# A helical minibinder on the copper chaperone PCu(A)C

The surface covered by this binder, on the copper chaperone PCu(A)C from Burkholderiales, centred on strands bearing F52, H81 and several methionines. Charged side chains bordered this patch, with loops around V47, G88 and N156 at its edges. The binder, a 90-residue miniprotein, laid helix 4 across the strands, while helices 1 and 3 reached the loops.

Target sequence: MTFISCLMTLLKEKFMKDLFVMFLLLMASASVRAEVTIDNPWVRATVPQQKFTGAFMQITSSTPARLVAAQSPVAEHLEIHEMKMESGVMKMREVPGLSILPGKVVQLSPGGYHVMFMGLKHQVKDGDMVPIKLIFERPDRQNEVVEIKAIARPLNAGSEKSE

Starting binder: DEKLKIIEAYIKEFSNNPDNPEDAFDTLLKFLEELAKDNPKFREALQQLKDIHKYVRKLKKKKGGDEDSEEIKQAIIEYLAMFLFFEERD

Here is the predicted structure of the unmutated complex.
């Protein structure tokens, strides 16, 4: 009785220690989480041999972040661009980064900000799932990388108004 | 530089001409054909614009209306904006 009771106590103590260590490991694993959220990502489908296209999405972040780069296996190079009508001509320019402030939704839409694909390796067809890696700078911290899959929409797709 | 300004003028006419966008587009293509004689980049752009335009014509012929033509025109405008961006970068 006494020996068995003592042994059971020691086994419970070891079990609780192991469970506590496992819990701490699980908590440590949860400490690496994305602070940036991407909603409704899509890519414009192309005609055959077209070498560029655009991706669109909504971006939010729980902390200040800055979208500075993008990568995808479907293209040679991606950039962050702003498209704007200037004197009756649609113009675009590269922006070095796009600030994402907490509490604000940043819209990447046709005719505005977008992720530009350059040097497409293959035609993007309606319904294709296009992987995109988005790189966000954060002050005094390592960059956050967010991986998404954007659905390709037809050549005649437009941006839906947010209502 | 002077070539880009002429291209921009044709793009402006195409973008803002709701009555005869096809004529404005054809004029732009003819100018690009002349440029393509000396520069392969213009040849690629010309072929892709022709492919986009062919899609628009097939759509209009089959449907008899402008159901998707304005959105395809927007796709052409977006293509041309990217084309201008690359040429200005060079």
């Amino acid at each position: 009785m006494t020996f068995i009771s003592c042994l059971m106590t020691l086994l419970k103590e070891k079990f609780m220690k192991d469970l506590f260590v496992m819990f701490l490991l699980l908590m440590a694993s949860a400490s690496v989480r994305a602070e940036v959220t991407i909603d409704n990502p899509w890519v414009r489908a192309t005609v055959p041999q077209q070498k560029f296209t655009g991706a669109f999405m909504q971006i939010t972040s729980s902390t200040p972040a800055r979208l500075v780069a993008a990568q995808s296996p479907v293209a040679e190079h991606l950039e962050i661009h702003e498209m704007k009508m200037e004197s009756g001509v649609m113009k675009m320019r590269e922006v070095p980064g796009l600030s994402i402030l907490p509490g604000k939704v940043v819209q990447l839409s046709p005719g505005g900000y977008h992720v530009m694909f350059m040097g497409l390796k293959h035609q993007v067809k309606d319904g294709d799932m296009v992987p995109i890696k988005l790189i966000f700078e954060r002050p005094d911290r390592q960059n956050e990388v967010v991986e998404i899959k954007a659905i390709a929409r037809p050549l005649n797709a437009g941006s839906e108004k947010s209502e | 530089d002077e070539k880009l300004k002429i291209i921009e003028a044709y793009i402006k006419e195409f973008s803002n001409n709701p009555d005869n966008p096809e004529d404005a587009f054809d004029t732009l293509l003819k100018f690009l054909e002349e440029l393509a004689k000396d520069n392969p980049k213009f040849r690629e752009a010309l072929q892709q614009l022709k492919d986009i335009h062919k899609y628009v014509r097939k759509l209009k012929k089959k449907k008899g209306g402008d159901e998707d033509s304005e959105e395809i025109k927007q796709a052409i405008i977006e293509y041309l904006a990217m084309f201008l961006f690359f040429e200005e970068r060079d």

All structures and binding effects described here were computed, and none was measured. Each step applied a few swaps to the baseline, the best design up to that point, and was judged against it.

## Helix 1 and the edges of the site

Against the target, the E8K/K12R variant was predicted to perform worse than the starting design. Binder E8 had formed a salt bridge with target K91, which a lysine of like charge could not keep. Binder R12 still lay against target V89 and exchanged a contact with target G88 for a hydrogen bond to the backbone of target S87. The broken charge pair was the likelier cost, though the swaps were not separated. Neither was kept.

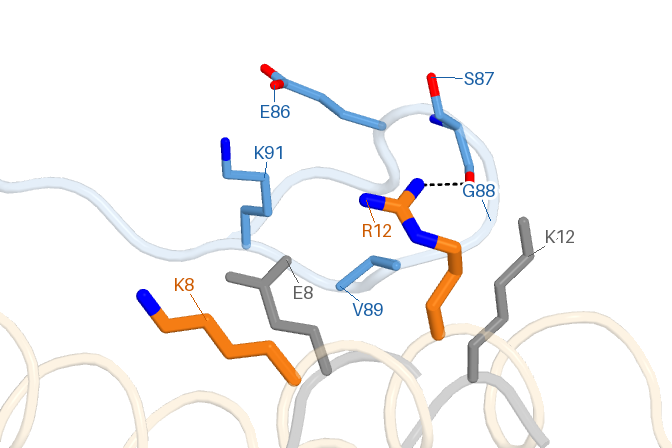
E8K/K12R near target S87, G88, V89 and K91, with old side chains in gray, new ones in orange and target residues in blue. Here and below, any dashes link polar atoms that lie close in one sampled model; the discussion ignores those that don't recur across predictions.

K63Q/Q74M was evaluated next, and the computed effect on binding was favorable. Neither position had held a steady contact before. Afterwards binder Q63, on helix 3, just reached target N156, and binder M74, on helix 4, grazed target S159. Such faint contacts did little to explain the gain, but the pair became the new baseline.

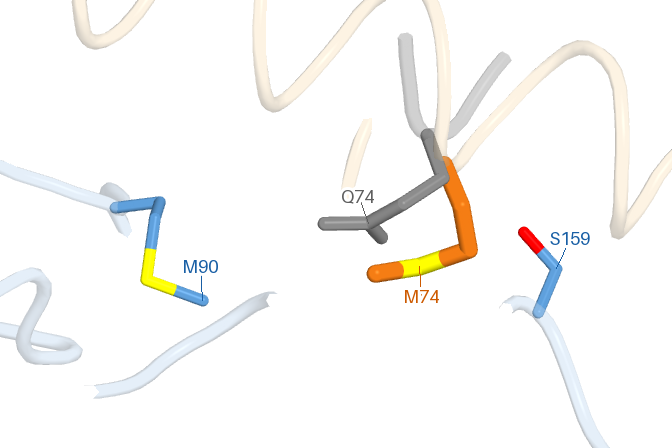
Q74M with target M90 and S159.

## Helices 3 and 4 across the strands

The binder then received Q48N/Q63M/A75V/F86I, and the predicted outcome was an improvement. Binder V75 settled against target L155, which alanine had only brushed, plausibly burying more nonpolar surface. Binder I86 kept the phenylalanine's partners, target F52, M116 and M118. The shorter N48 stayed against target V47, Q49 and Q50 but gave up a hydrogen bond to the Q49 backbone, and binder M63 remained marginal. Elsewhere, binder F83 gained contact with target F52, while binder E88 lost its salt bridge to target K91. No single swap could be credited, and all four were carried forward.

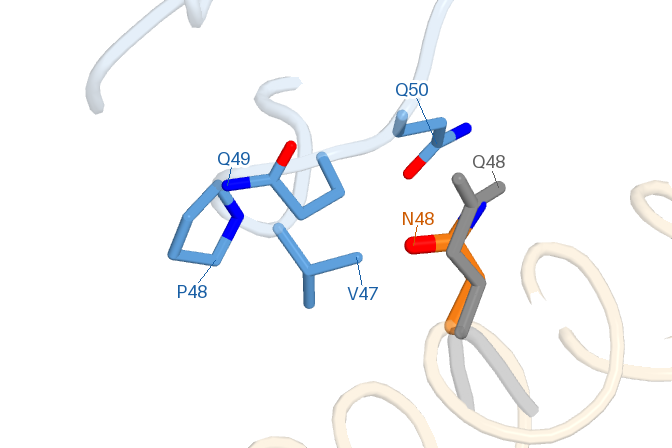
Q48N beside target V47, P48, Q49 and Q50.

Modelling suggested that D51Q/V75Y/E78I/I86F severely hindered recognition. The variant could not be placed reliably on the target, so only the former contacts offered clues. Binder E78 had paired with target R44, which isoleucine could not do, and tyrosine may have been too large for the place V75 occupied against target L155. Binder D51 had rested on target V47. Phenylalanine at binder position 86 had been accommodated earlier, making it a weaker suspect. The baseline stood.

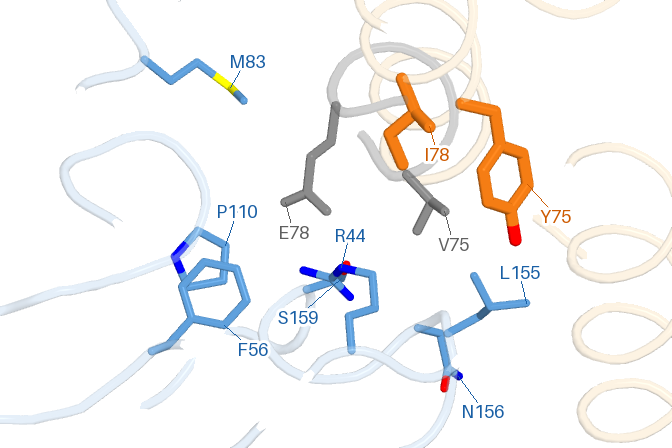
V75Y/E78I laid onto the earlier design's pose, near target R44, M83, L155 and N156.

For E8R/V75T/F83L/R89F, predicted affinity fell far below the baseline. Binder R8 lost the salt bridge to target K91, and binder F89 made no steady contact where arginine had paired with target E79 and E94. The more polar T75 only skimmed target L155, whereas binder L83 still met target F52. Losing charge pairs in two parts of the site probably contributed heavily, and the set was discarded.

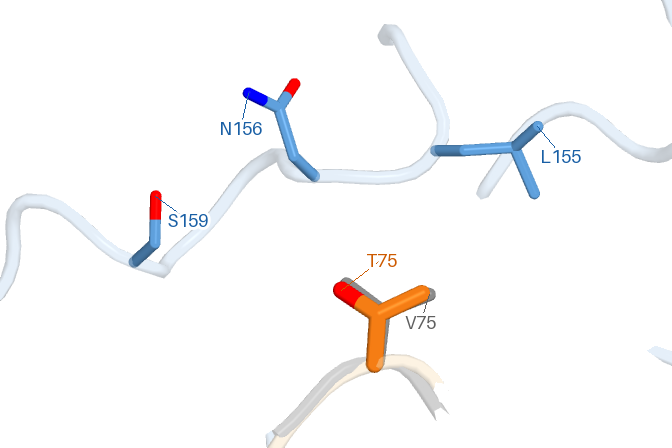
V75T with target L155, N156 and S159.

According to the structural model, D19E/D51G left binding essentially unaffected. Binder position 19, in a loop, had no steady contact with either side chain. Glycine at position 51, on helix 3, kept only a trace of the aspartate's contact with target V47, suggesting that this contact was worth little. The baseline was retained.

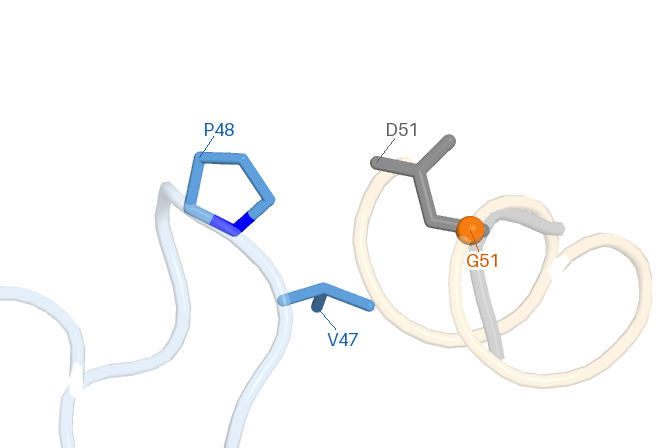
D51G next to target V47 and P48.

The A9G/K12E/M82Y/F85W variant was expected to perform on par with the baseline. Binder Y82 kept the methionine's partners, target F52, T53, M92 and M116, added target M83 and H114, and hydrogen-bonded to the backbone of target G54. Binder W85 extended to target E94 and M116. However, binder E12 held the loop around target G88 only loosely, binder R89 lost its bridge to target E94, and binder F83 left target F52. Binder position 9 made no steady contact either way. Gains and losses may have cancelled, and nothing was carried forward.

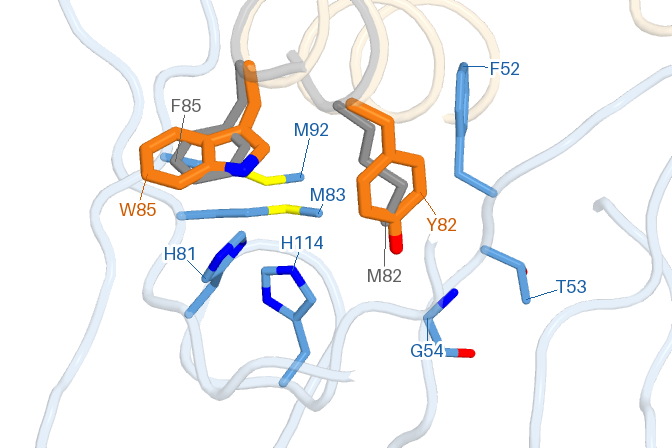
M82Y/F85W among target F52, G54, H81, M83, M92 and H114.

## Contacts around the rim

The computed verdict on I52V/I77E was neutral. The smaller binder V52 kept target V47 but no longer reached target L155, and the charged E77 largely withdrew from target M90. Meanwhile binder N48 regained its hydrogen bond to the target Q49 backbone, and binder E88 its bridge to target K91. These may have offset the lost nonpolar contact. Both isoleucines stayed.

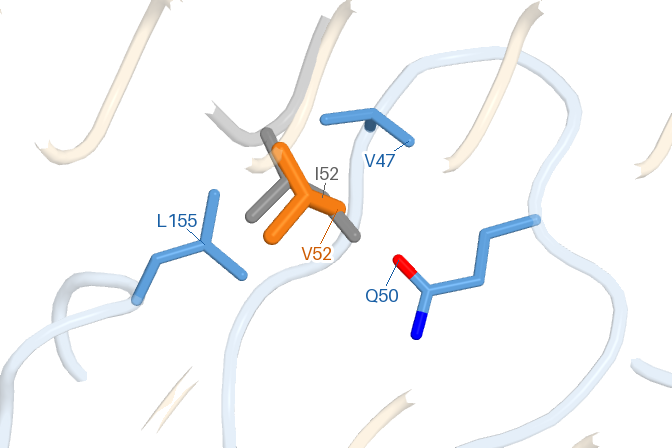
I52V with target V47, Q50 and L155.

With I11L/M63Q, the predicted outcome was stronger binding. Binder L11 lay against target V89, which isoleucine had not steadily reached. Nearby on helix 1, binder S15 gained contact with target M85 and a hydrogen bond to the backbone of target M90, although binder K12 let go of target G88. On helix 3, the restored glutamine hydrogen-bonded to target N156, an amide pairing unavailable to methionine. Either edge could have supplied the gain, and both swaps entered the baseline.

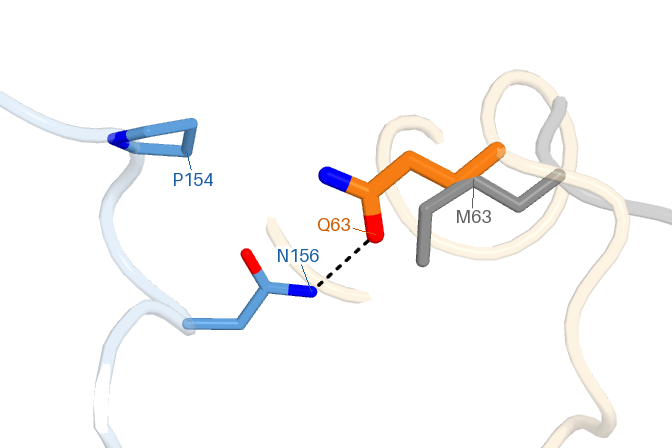
M63Q beside target P154 and N156.

## The methionine patch and its borders

The model indicated that E44R/D51N/A81R/I86A strongly impaired recognition. Binder A86 lost the isoleucine's contacts with target F52, M116 and M118. Binder R81 pressed against target M83, M90 and M92, which alanine had only grazed, and hydrogen-bonded to the M90 backbone. The binder shifted, and helix 1 lost several contacts, including the bridge to target K91. Little changed at binder positions 44 and 51. A hollow at one site and a long, charged side chain at another may together have unseated helix 4. The set was dropped.

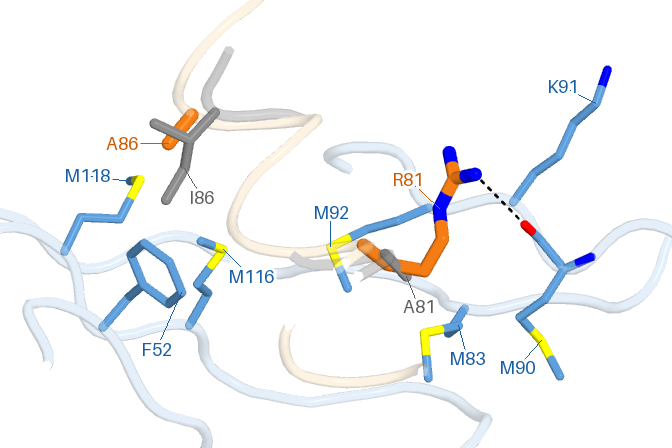
A81R/I86A with target F52, M83, M90, M92, M116 and M118.

Predicted affinity for E71A/F85W showed no real departure from the baseline. Binder A71 still touched target N156 but lost the glutamate's hydrogen bond to it. Binder W85 retained target H81, M92 and R93 and again added target E94 and M116. The site evidently had room for a larger ring, though the pair brought no net benefit and was not adopted.

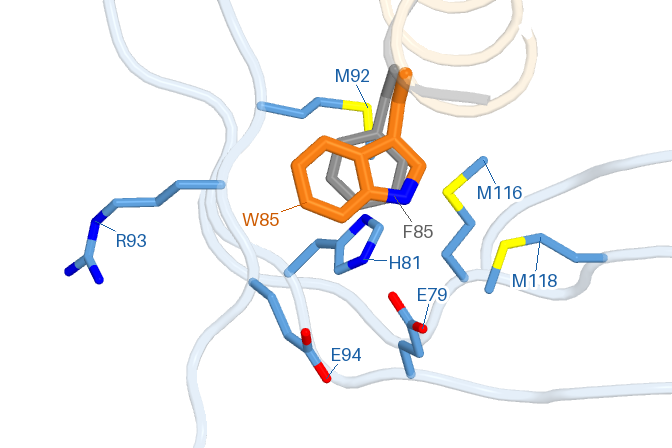
F85W with target H81, M92, R93, E94 and M116.

In the structural model, E71Y/Y79V decreased binding sharply. Binder Y71 replaced the glutamate's hydrogen bond to target N156 with bonds to target R44 and the backbone of target L155, N156 and A157. Binder V79 kept target F52 but lost target Q50, and binder F83 also came away from target F52. Losing the aromatic ring at position 79 was a plausible cause, although a poor fit of the bulky Y71 could not be excluded. The baseline was unchanged.

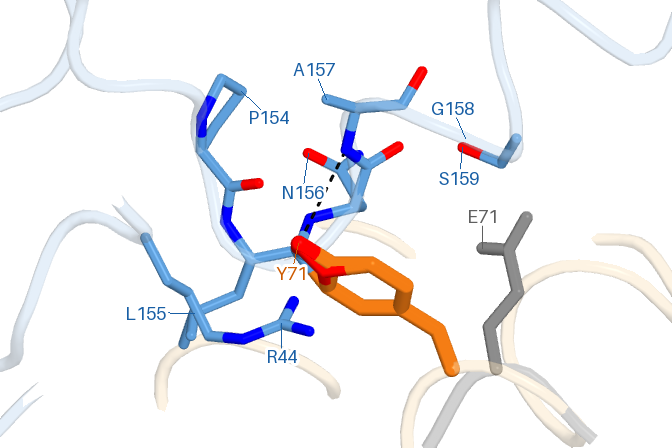
E71Y near target R44, L155, N156 and A157.

## Helix 2 and the ring at position 85

The A24L/L29I variant was predicted to perform much like the baseline. Both binder positions lay on helix 2 and had no steady target contact before or after, consistent with the neutral result. Neither swap was kept.

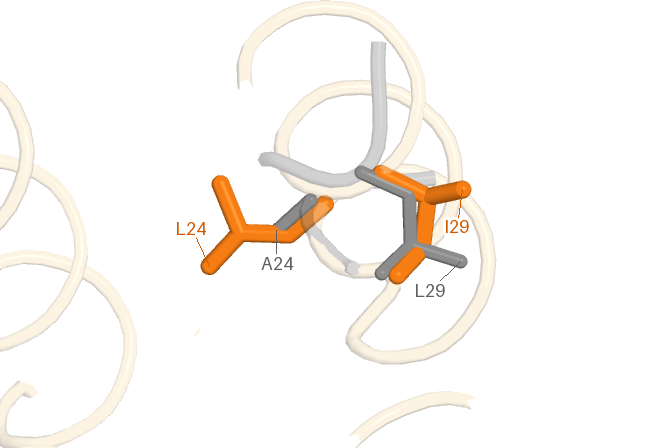
A24L/L29I, with no target residue close enough to be drawn.

F25L/F85Y was assessed as neutral for predicted binding. Binder position 25, also on helix 2, stayed out of the interface. Binder Y85 kept target H81, hydrogen-bonded to target E79, and traded target M92 and R93 for M116 and M118. Like tryptophan, tyrosine appeared to be an acceptable ring here without offering a clear advantage, so F85 remained.

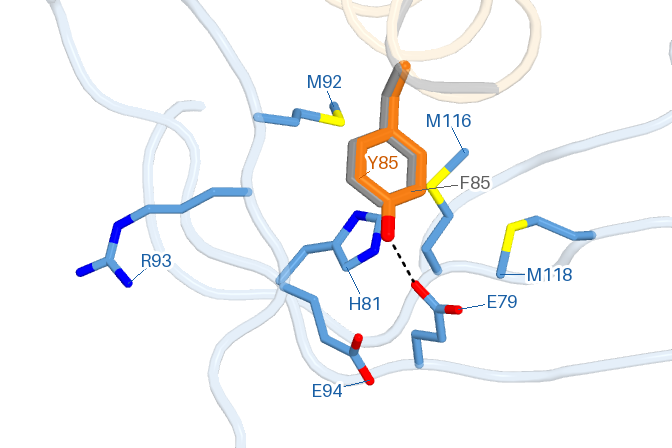
F85Y among target E79, H81, M92, M116 and M118.

## The N156 loop and the flanks of the patch

L59M/E70L was introduced, with no appreciable change in computed binding. Binder L70 lay along target N156, A157 and G158, where glutamate had made no steady contact, and formed a main-chain hydrogen bond with N156. In exchange, binder Q63 and E71 lost their hydrogen bonds to that asparagine, and binder M59 touched it more lightly than leucine had. One grip on the loop seemed to replace another, and the baseline stayed.

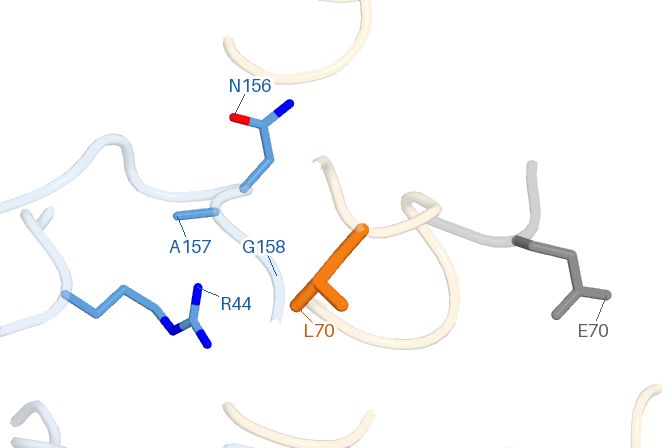
E70L near target R44, N156, A157 and G158, with the old binder laid onto the new pose.

Modelling suggested that E78K/F85Q greatly weakened recognition. No dependable bound arrangement emerged. Lysine would have put a positive charge where binder E78 had paired with target R44, and glutamine removed the ring that had covered target H81, M92 and R93. Both explanations fitted earlier steps, since the other variant lacking E78 had also fared badly and the tolerated replacements for F85 were both aromatic. Neither swap was retained.

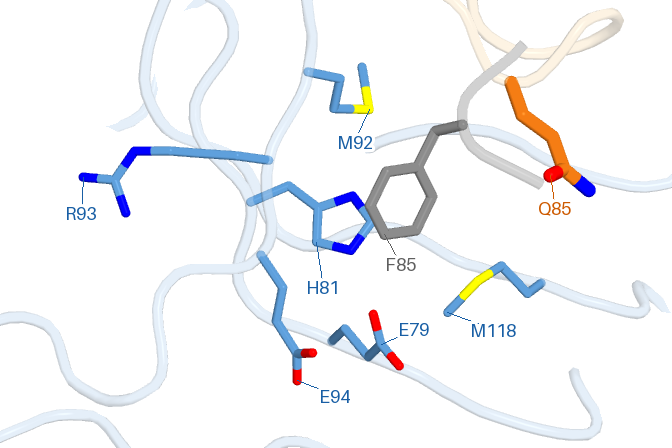
F85Q laid onto the earlier design's pose, near target E79, H81, M92 and R93.

For E44Q/F83M, predicted affinity declined from the baseline. Binder Q44 rested against target Q49, whereas glutamate had lightly touched both Q49 and K51 of the target. Binder M83 still met target F52. Further away, binder S15 lost target M85 and its hydrogen bond to the target M90 backbone. The local contacts did not readily explain the decline, though removing a negative charge near a lysine or a ring beside a phenylalanine might have mattered. The pair was set aside.

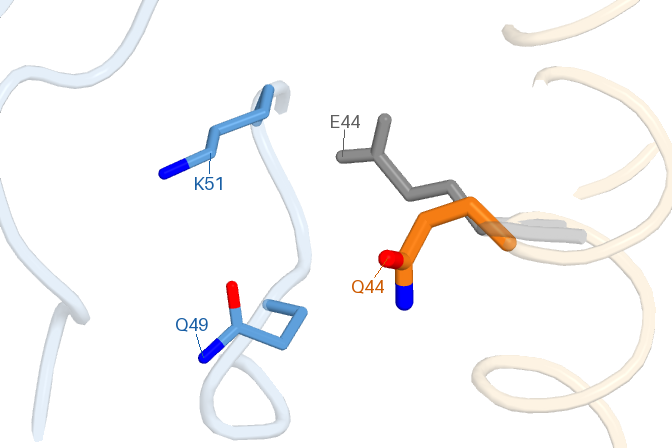
E44Q beside target Q49 and K51.

## What the target wants from a binder

The best design was the baseline established by I11L/M63Q. It differed from the start by I11L/Q48N/K63Q/Q74M/A75V/F86I, was predicted to bind far better, and had a confidently modelled interface.

Final binder: DEKLKIIEAYLKEFSNNPDNPEDAFDTLLKFLEELAKDNPKFREALQNLKDIHKYVRKLKKKQGGDEDSEEIKMVIIEYLAMFLFIEERD

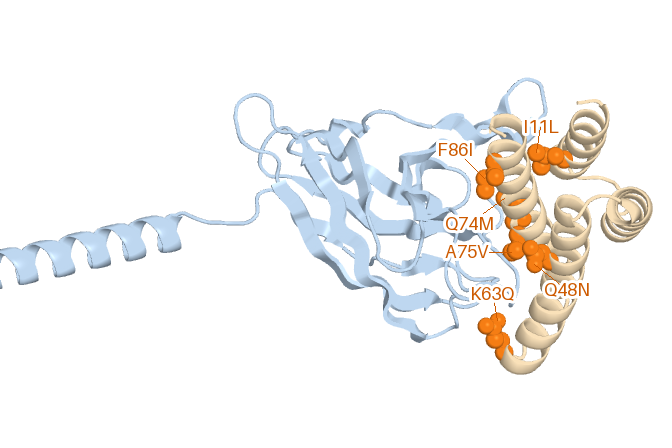
The whole final complex, with the target in pale blue, the binder in pale orange and side chains that differ from the start as orange spheres.

The predictions favored a helix 4 with substantial nonpolar and aromatic side chains over the target's methionine-rich strands. Binder Y79, M82, F83 and I86 gathered around target F52, while binder F85 covered target H81 and M92. Tyrosine was tolerated at binder position 82, and tyrosine or tryptophan at 85.

Around this centre, they favored complementary charges: binder E8 against target K91, binder E78 against target R44, and binder R89 against target E79 and E94. At the edges, the improved designs brought in a leucine at 11 for target V89, a valine at 75 for target L155, and a glutamine at 63 for target N156. Binder positions 19 and 51 and the tested sites on helix 2 appeared permissive.

The changes to avoid, on these predictions, were reversing or removing those charges, shrinking binder positions 79 or 86, replacing the ring at 85 with a polar chain, and crowding 75 or 81. Each came with other swaps, so its individual cost remained an inference. Extra contacts alone did not ensure better predicted binding, and the design fared best when additions at the rim left the nonpolar centre and those three charged anchors in place.